# Mutating a minibinder against a Bdellovibrio DOMON-like domain

The target is a DOMON-like domain-containing protein from Bdellovibrio, possibly represented here by a single domain. Its site combines two loop segments, several strand residues and a helical tryptophan.

Target sequence: MNLLQPFVRTPLTEQFKISSDLQRVSSEKIEITFQFSGPLHKIQWPDPLIIESRQDELWKTTCLEAFLGAGSEPKDSYIEINCSPNGNWNAYSFSSYREGMTPSAHITVRLKEKSIQDQNAVFKIELHSTQAIATACIGLTAVTEFTDGEKAYWALRHPKSTADFHDKNGWKT

Starting binder, 64 residues with three helices: MTFTDEEYEQVAEAAVLVARSRDPNITKEQLAVAALAIVAERARKHQAGMDVREILRELQDDIH

Predicted structure:
Amino acid sequence: MNLLQPFVRTPLTEQFKISSDLQRVSSEKIEITFQFSGPLHKIQWPDPLIIESRQDELWKTTCLEAFLGAGSEPKDSYIEINCSPNGNWNAYSFSSYREGMTPSAHITVRLKEKSIQDQNAVFKIELHSTQAIATACIGLTAVTEFTDGEKAYWALRHPKSTADFHDKNGWKT
Amino acid sequence: MTFTDEEYEQVAEAAVLVARSRDPNITKEQLAVAALAIVAERARKHQAGMDVREILRELQDDIH
Repeated sequence: MNLLQPFVRTPLTEQFKISSDLQRVSSEKIEITFQFSGPLHKIQWPDPLIIESRQDELWKTTCLEAFLGAGSEPKDSYIEINCSPNGNWNAYSFSSYREGMTPSAHITVRLKEKSIQDQNAVFKIELHSTQAIATACIGLTAVTEFTDGEKAYWALRHPKSTADFHDKNGWKT
Repeated sequence: MTFTDEEYEQVAEAAVLVARSRDPNITKEQLAVAALAIVAERARKHQAGMDVREILRELQDDIH
């Protein structure tokens, strides 16, 4: 498990720890786990839905994310996945750093397990692809919206003066 | 009041990311125009009394 760092340390973010790990199950299947600890009632959790669906702009509310690629240079292509705690999801392909964004035709995302308790939450996300997925370089990130409307941006590292999850200098190789 | 050099650099960096988030397929030429427009808008807010930290926080909310 890798501890995620908040972009800005505040009295609110200091009350939480968020950790994540990525495990390859097969060439076409990946599991990503997120663990939260702290006063979870202060996080604004998206409302449950009757039917989970592919949605854009999930990052505007509390959202779990991962970035996957074969290389760490700005020219290298990559995949971004988003998973809401309510199970809505998306996956995007980028041909290079923040360029060529299109919905991925090959990846689906499923919130396989979810547990939210007073001081702990666990989310297990399953990625399935019709093609082999490169994981030589990975970003693990989260957005938390708090009940007071404040947001925090969590990543393995923050290499810029702005929170930028697409910056591969913040990824793990 | 105007941005310091450091504040300007932070606001400009954020504005570029906002422009890319709003239009993920924006061309480099259009990006420069859009980012400058965002910086100008935020400079007017700062001149009107908005604190630079609040400006950066609002920009961050629009970055994907």

All structures and outcomes here were computed, and none was tested experimentally. Each design mutated the incumbent, the best binder so far, and was compared with it.

## E13D + R20H + N25S + K28P

In helix 1, binder E13 lay against target K160 and hydrogen-bonded to S161 and T162, while binder R20 rested on target R98 and formed a salt bridge with E99. The binder's loop residue N25 hydrogen-bonded to the target M101 backbone; its K28, in helix 2, had no steady contact.

Predicted binding was much weaker, with no reliable pose. Shorter side chains may have fallen short of their partners, and proline may have disturbed helix 2.

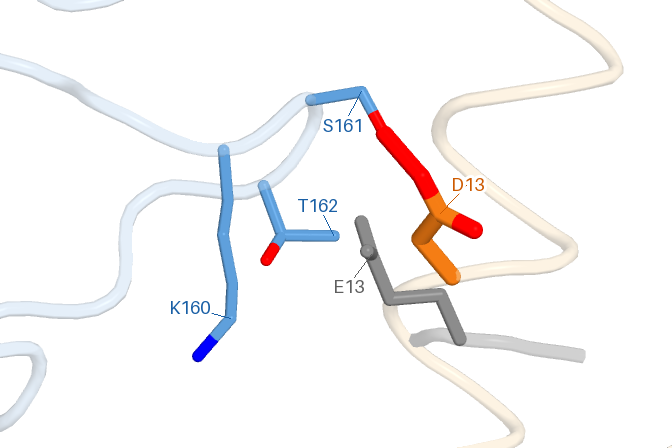
E13D beside target K160, S161 and T162, with the old side chain gray, the new one orange and target residues blue. Only one of the repeated predictions is pictured each time, with dashes for its possible hydrogen bonds; the description keeps to bonds found in a majority of the models.

## P24G + D61P

The binder's loop residue P24 leaned on target M101, and its D61, in helix 3, hydrogen-bonded to target Y153.

This design scored far below the incumbent and could not be placed confidently. Glycine loosens a loop, while proline lacks both aspartate's carboxylate and the backbone NH a helix uses; either could have been responsible.

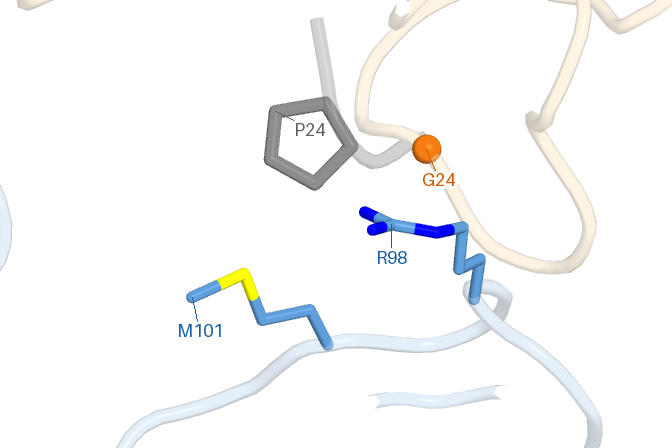
P24G, overlaid on the earlier pose, with target R98 and M101.

## Q10R + R53E

Binder Q10, in helix 1, only grazed target S161 and T162. Binder R53, in helix 3, made no lasting target contact.

The pair was predicted to improve binding and was carried forward. R10 remained just as peripheral and E53 found no steady partner, so contacts do not explain the gain.

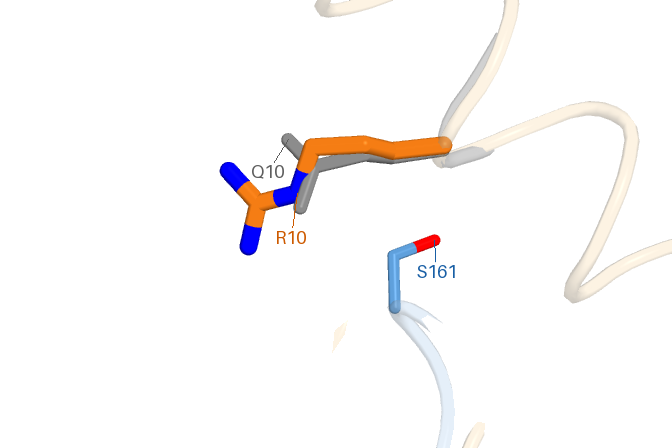
Q10R near target S161.

## A43G + E53R

Neither binder A43, in helix 2, nor the newly introduced E53 touched the target consistently.

The result was a poorer predicted binder, and the incumbent stayed. The replacements also lacked steady contacts. Restoring arginine may have undone a benefit of E53, but glycine could equally have destabilized helix 2.

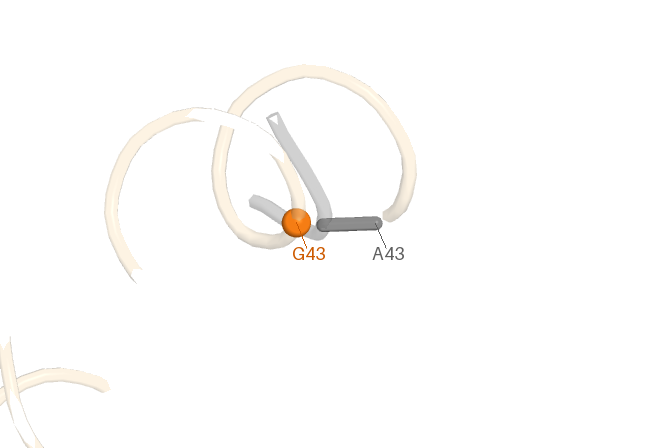
A43G, with no target residue close enough to draw.

## S21H + I63M

Binder S21, in helix 1, brushed target R98. Binder I63, in the C-terminal tail, lightly touched target W59, R98, T162 and A163.

Together these mutations were predicted to be strongly deleterious, leaving the pose uncertain. The bulkier histidine or longer methionine may have crowded the site, although such slight original contacts offer little explanation.

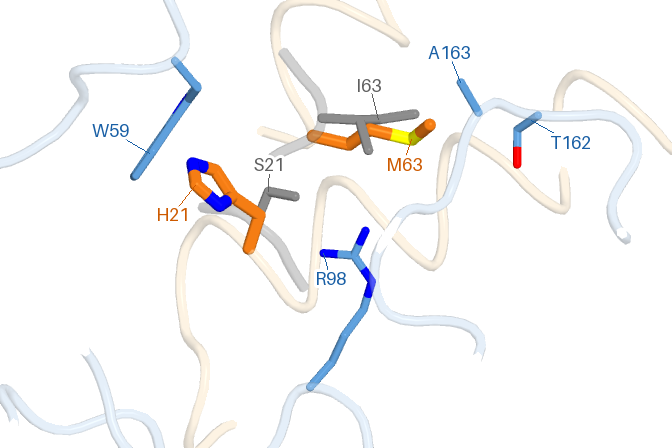
S21H + I63M with target W59, R98, T162 and A163.

## Q60R + H64D

Binder Q60, in helix 3, sat against target Y153 and A163 and hydrogen-bonded to the A163 backbone. The binder's terminal H64 nestled against target W59 and E80, hydrogen-bonding to both and, through its backbone, to R98.

Predicted binding fell sharply, and no dependable pose emerged. Aspartate would remove the ring and bring negative charge near target E80, while arginine might not fit the glutamine's space.

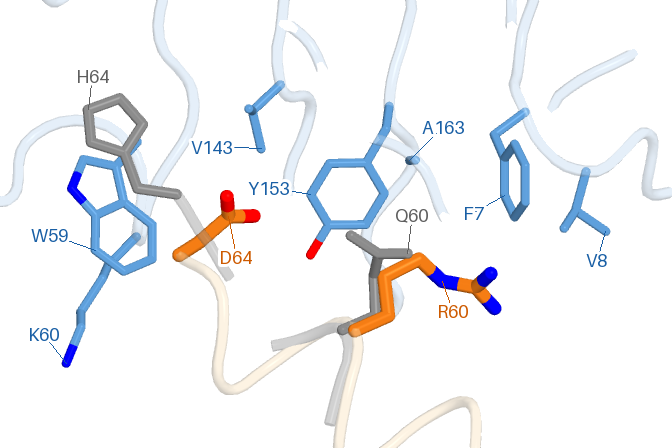
Q60R + H64D, overlaid on the earlier pose, with target residues including W59, Y153 and A163.

## P24V + H64W

Binder P24 supplied a nonpolar contact with target M101, and binder H64 engaged target W59, E80 and R98.

The design scored well below the incumbent, without a settled binding position. Tryptophan keeps an aromatic ring but may be too large to reproduce histidine's hydrogen bonds. Valine also removed proline's restraint on the loop, so the cause was unclear.

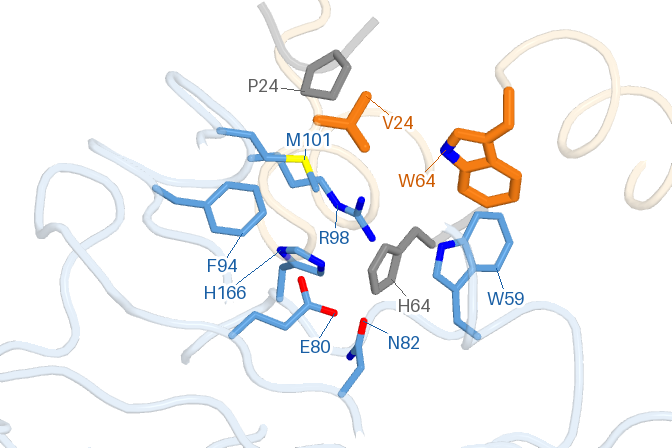
P24V + H64W, overlaid on the earlier pose, with target residues including W59, E80, R98 and M101.

## L17Y + H64V

Binder L17, in helix 1, fitted against target R98, T162 and D164. Binder H64 provided ring contacts and hydrogen bonds at target W59 and E80.

This was a far poorer predicted binder, whose placement was unresolved. Tyrosine may have overfilled the leucine's space, and valine's side chain cannot hydrogen-bond to target E80.

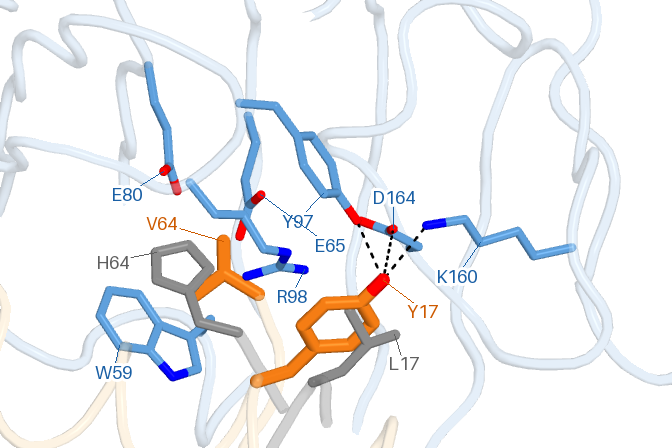
L17Y + H64V with target residues including W59, E80, R98 and D164.

## R10H + E13P + P24H + Q60R

Binder R10 skimmed target S161 and T162, to which binder E13 hydrogen-bonded. Binder P24 met target M101, and binder Q60 met target Y153 and A163.

The combination was predicted to impair binding severely and gave no trustworthy pose. Proline in helix 1 is a plausible culprit, removing the carboxylate and straining the backbone, but other contacts were altered simultaneously.

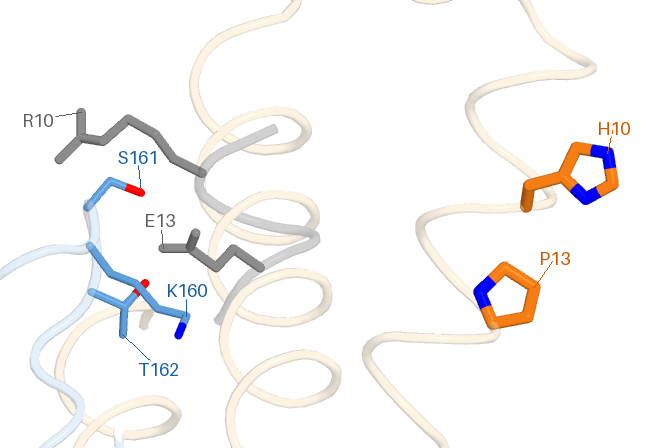
R10H + E13P, overlaid on the earlier pose, with target K160, S161 and T162.

## R10F + L17K + S21D + D61E

Binder L17 lay against target R98, T162 and D164. The other binder residues made only glancing contacts in this incumbent: R10 with target S161 and T162, S21 with R98, and D61 with W59, K151 and Y153.

Predicted binding was far weaker, and the binder's position was uncertain. Lysine would put a positive charge beside target R98 in place of a compact nonpolar group, though the other mutations may have contributed.

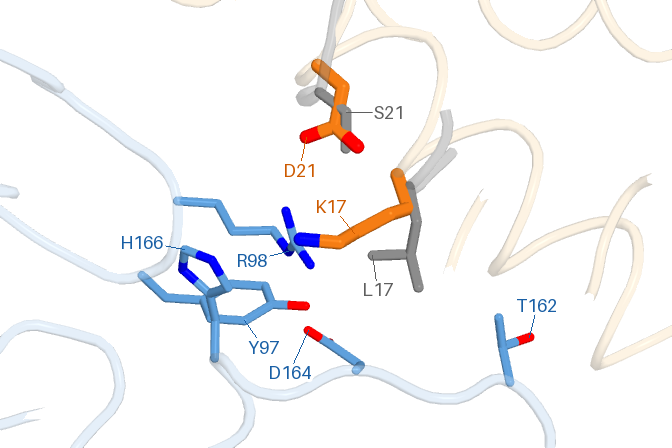
L17K + S21D, overlaid on the earlier pose, with target residues including R98, T162 and D164.

## E13Q + D62P

Binder E13 hydrogen-bonded to target S161 and T162 beside K160. Binder D62, at the end of helix 3, scarcely reached target W59.

These mutations were predicted to be highly deleterious, with no convincing pose. Glutamine preserves length but loses the charge that suits backbone NH groups and a nearby lysine. Alternatively, proline may have misdirected the binder's tail.

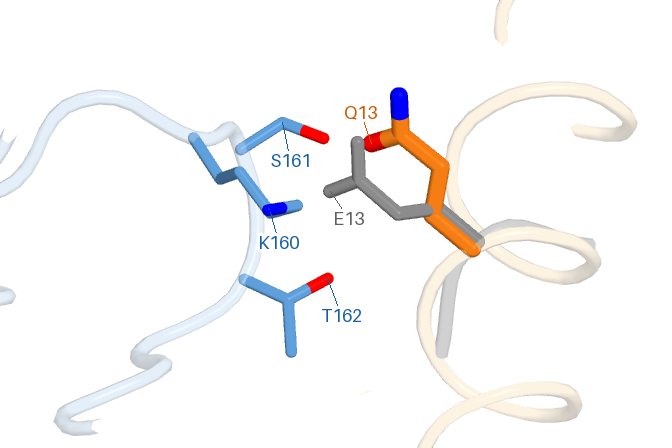
E13Q, overlaid on the earlier pose, with target K160, S161 and T162.

## P24V + H64I

Binder P24 rested against target M101, while binder H64 contacted target W59, E80 and R98.

The design scored far below the incumbent and again lacked a reliable pose. Isoleucine offers nonpolar bulk without histidine's flat ring or polar nitrogens. Because P24V also accompanied H64W, these two designs cannot separate the loop's role from the tail's.

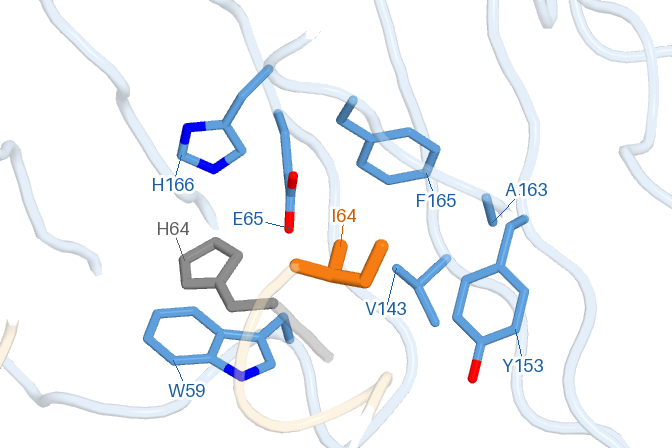
H64I with target residues including W59, Y153, A163 and H166.

## R20Y + D62E

Binder R20 lay along target R98 and formed a salt bridge with E99. Binder D62 had marginal contact with target W59.

Predicted binding was stronger, making this the new incumbent. Y20 rested against target R98 and E99 and hydrogen-bonded to E99, while binder K28 gained a salt bridge with E99. Binder E62 still only brushed W59. A neutral ring plausibly suits target R98 better than another positive charge, with lysine taking over the ion pair, although R20Y was not tried alone.

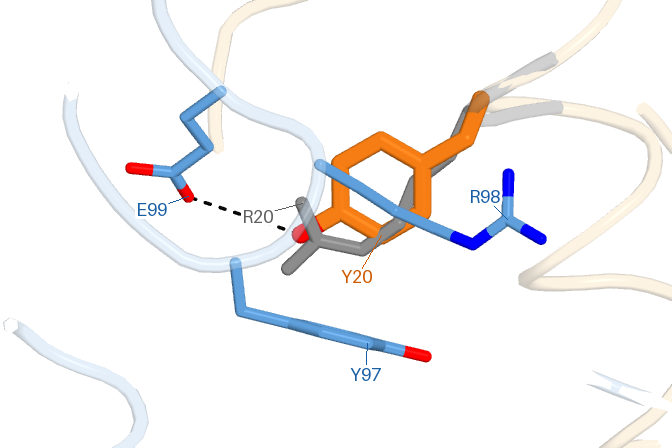
R20Y with target Y97, R98 and E99.

## Q30R + A37G + R42A + D51T

Binder Q30, A37 and R42 sat in helix 2, and D51 in the following loop. None held a steady target contact.

This design scored above the incumbent and replaced it. The new residues likewise made no lasting contacts, leaving the gain unexplained; an effect on the binder's own fold is possible.

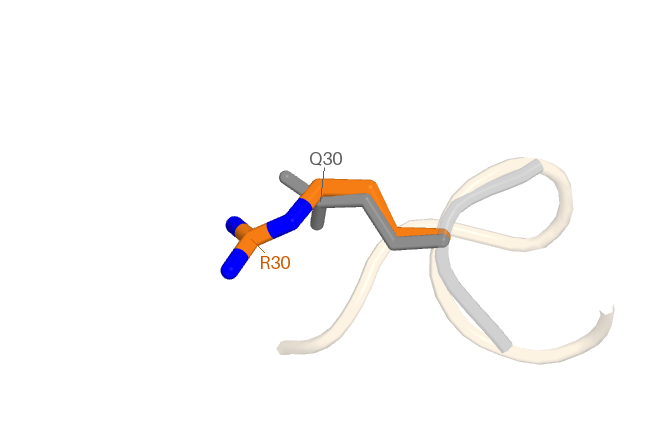
Q30R, with no target residue close enough to draw.

## D61E + E62A

In this incumbent, binder D61 hydrogen-bonded to target Y153, and binder E62 grazed target W59.

The pair was predicted to impair binding and was not kept. E61 lost the hydrogen bond and only skimmed target W59 and Y153, while A62 remained peripheral. Binder H64 gained a hydrogen bond to W59 but lost its packing against target E80 and M101. The longer acid, the alanine or both may have shifted the tail.

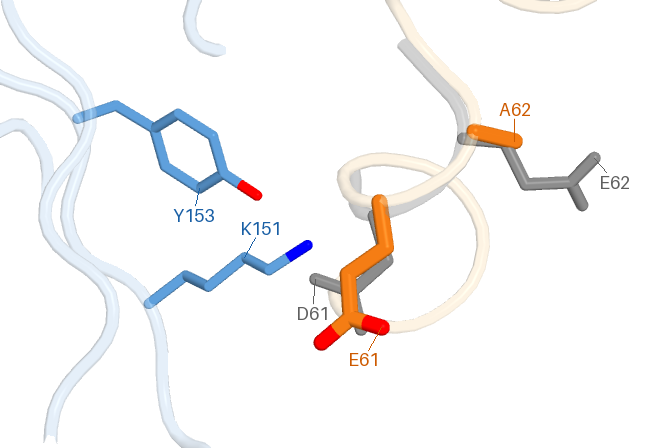
D61E + E62A with target K151 and Y153.

## A14Y + L17T + I63Q + H64L

In helix 1, binder A14 brushed target T162 and binder L17 fitted against target R98, T162 and D164. Binder I63 lightly touched target W59, R98, T162 and A163. Binder H64 lay against target W59, E80 and M101, hydrogen-bonding to E80 and, through its backbone, R98.

The result was a much poorer predicted binder with no assured pose, so the incumbent stood. Threonine probably offered less nonpolar contact, and leucine could not replace histidine's side-chain hydrogen bond, but no single cause was isolated.

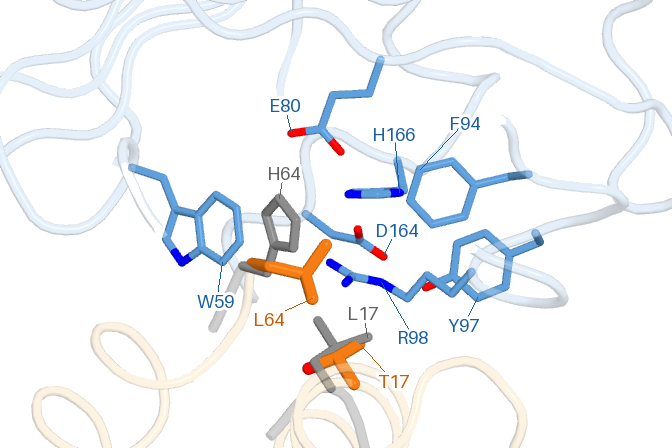
L17T + H64L with target residues including W59, E80, R98 and D164.

## The final design and what the target wants

The best design carried Q10R + R20Y + Q30R + A37G + R42A + D51T + R53E + D62E. It scored far above the starting binder, with a confidently modelled interface.

Final sequence: MTFTDEEYERVAEAAVLVAYSRDPNITKERLAVAALGIVAEAARKHQAGMTVEEILRELQDEIH

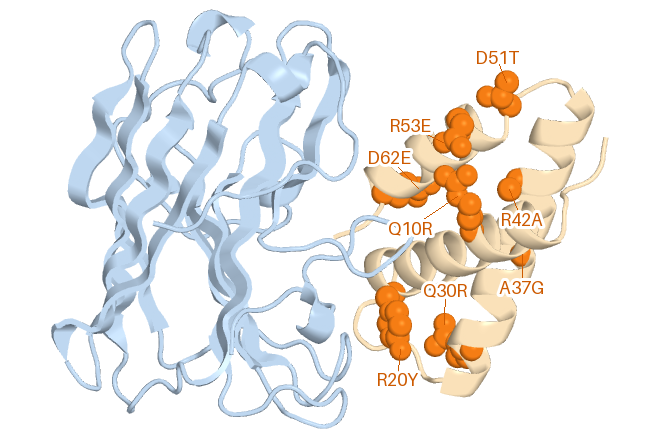
The final complex, with the target pale blue, the binder pale orange and side chains that differ from the start shown as orange spheres.

Along binder helix 1, the predictions favor glutamate at 13 for the target's K160–T162 loop, a compact nonpolar leucine at 17 against R98, T162 and D164, and tyrosine at 20 against R98 and E99. Binder K28 supplies a positive partner for target E99, while binder P24 and N25 offer packing and a hydrogen bond at target M101.

At the binder's other end, they favor glutamine at 60 for target Y153 and A163, a short acid at 61 for Y153, and a small polar ring, histidine, at 64 for W59 and E80.

The predictions argue against new prolines in the binder's helices and against replacing its E13, L17, P24, Q60 or H64, since every design that did so fared much worse. Mutations always came in groups, however, so each individual preference remains an inference.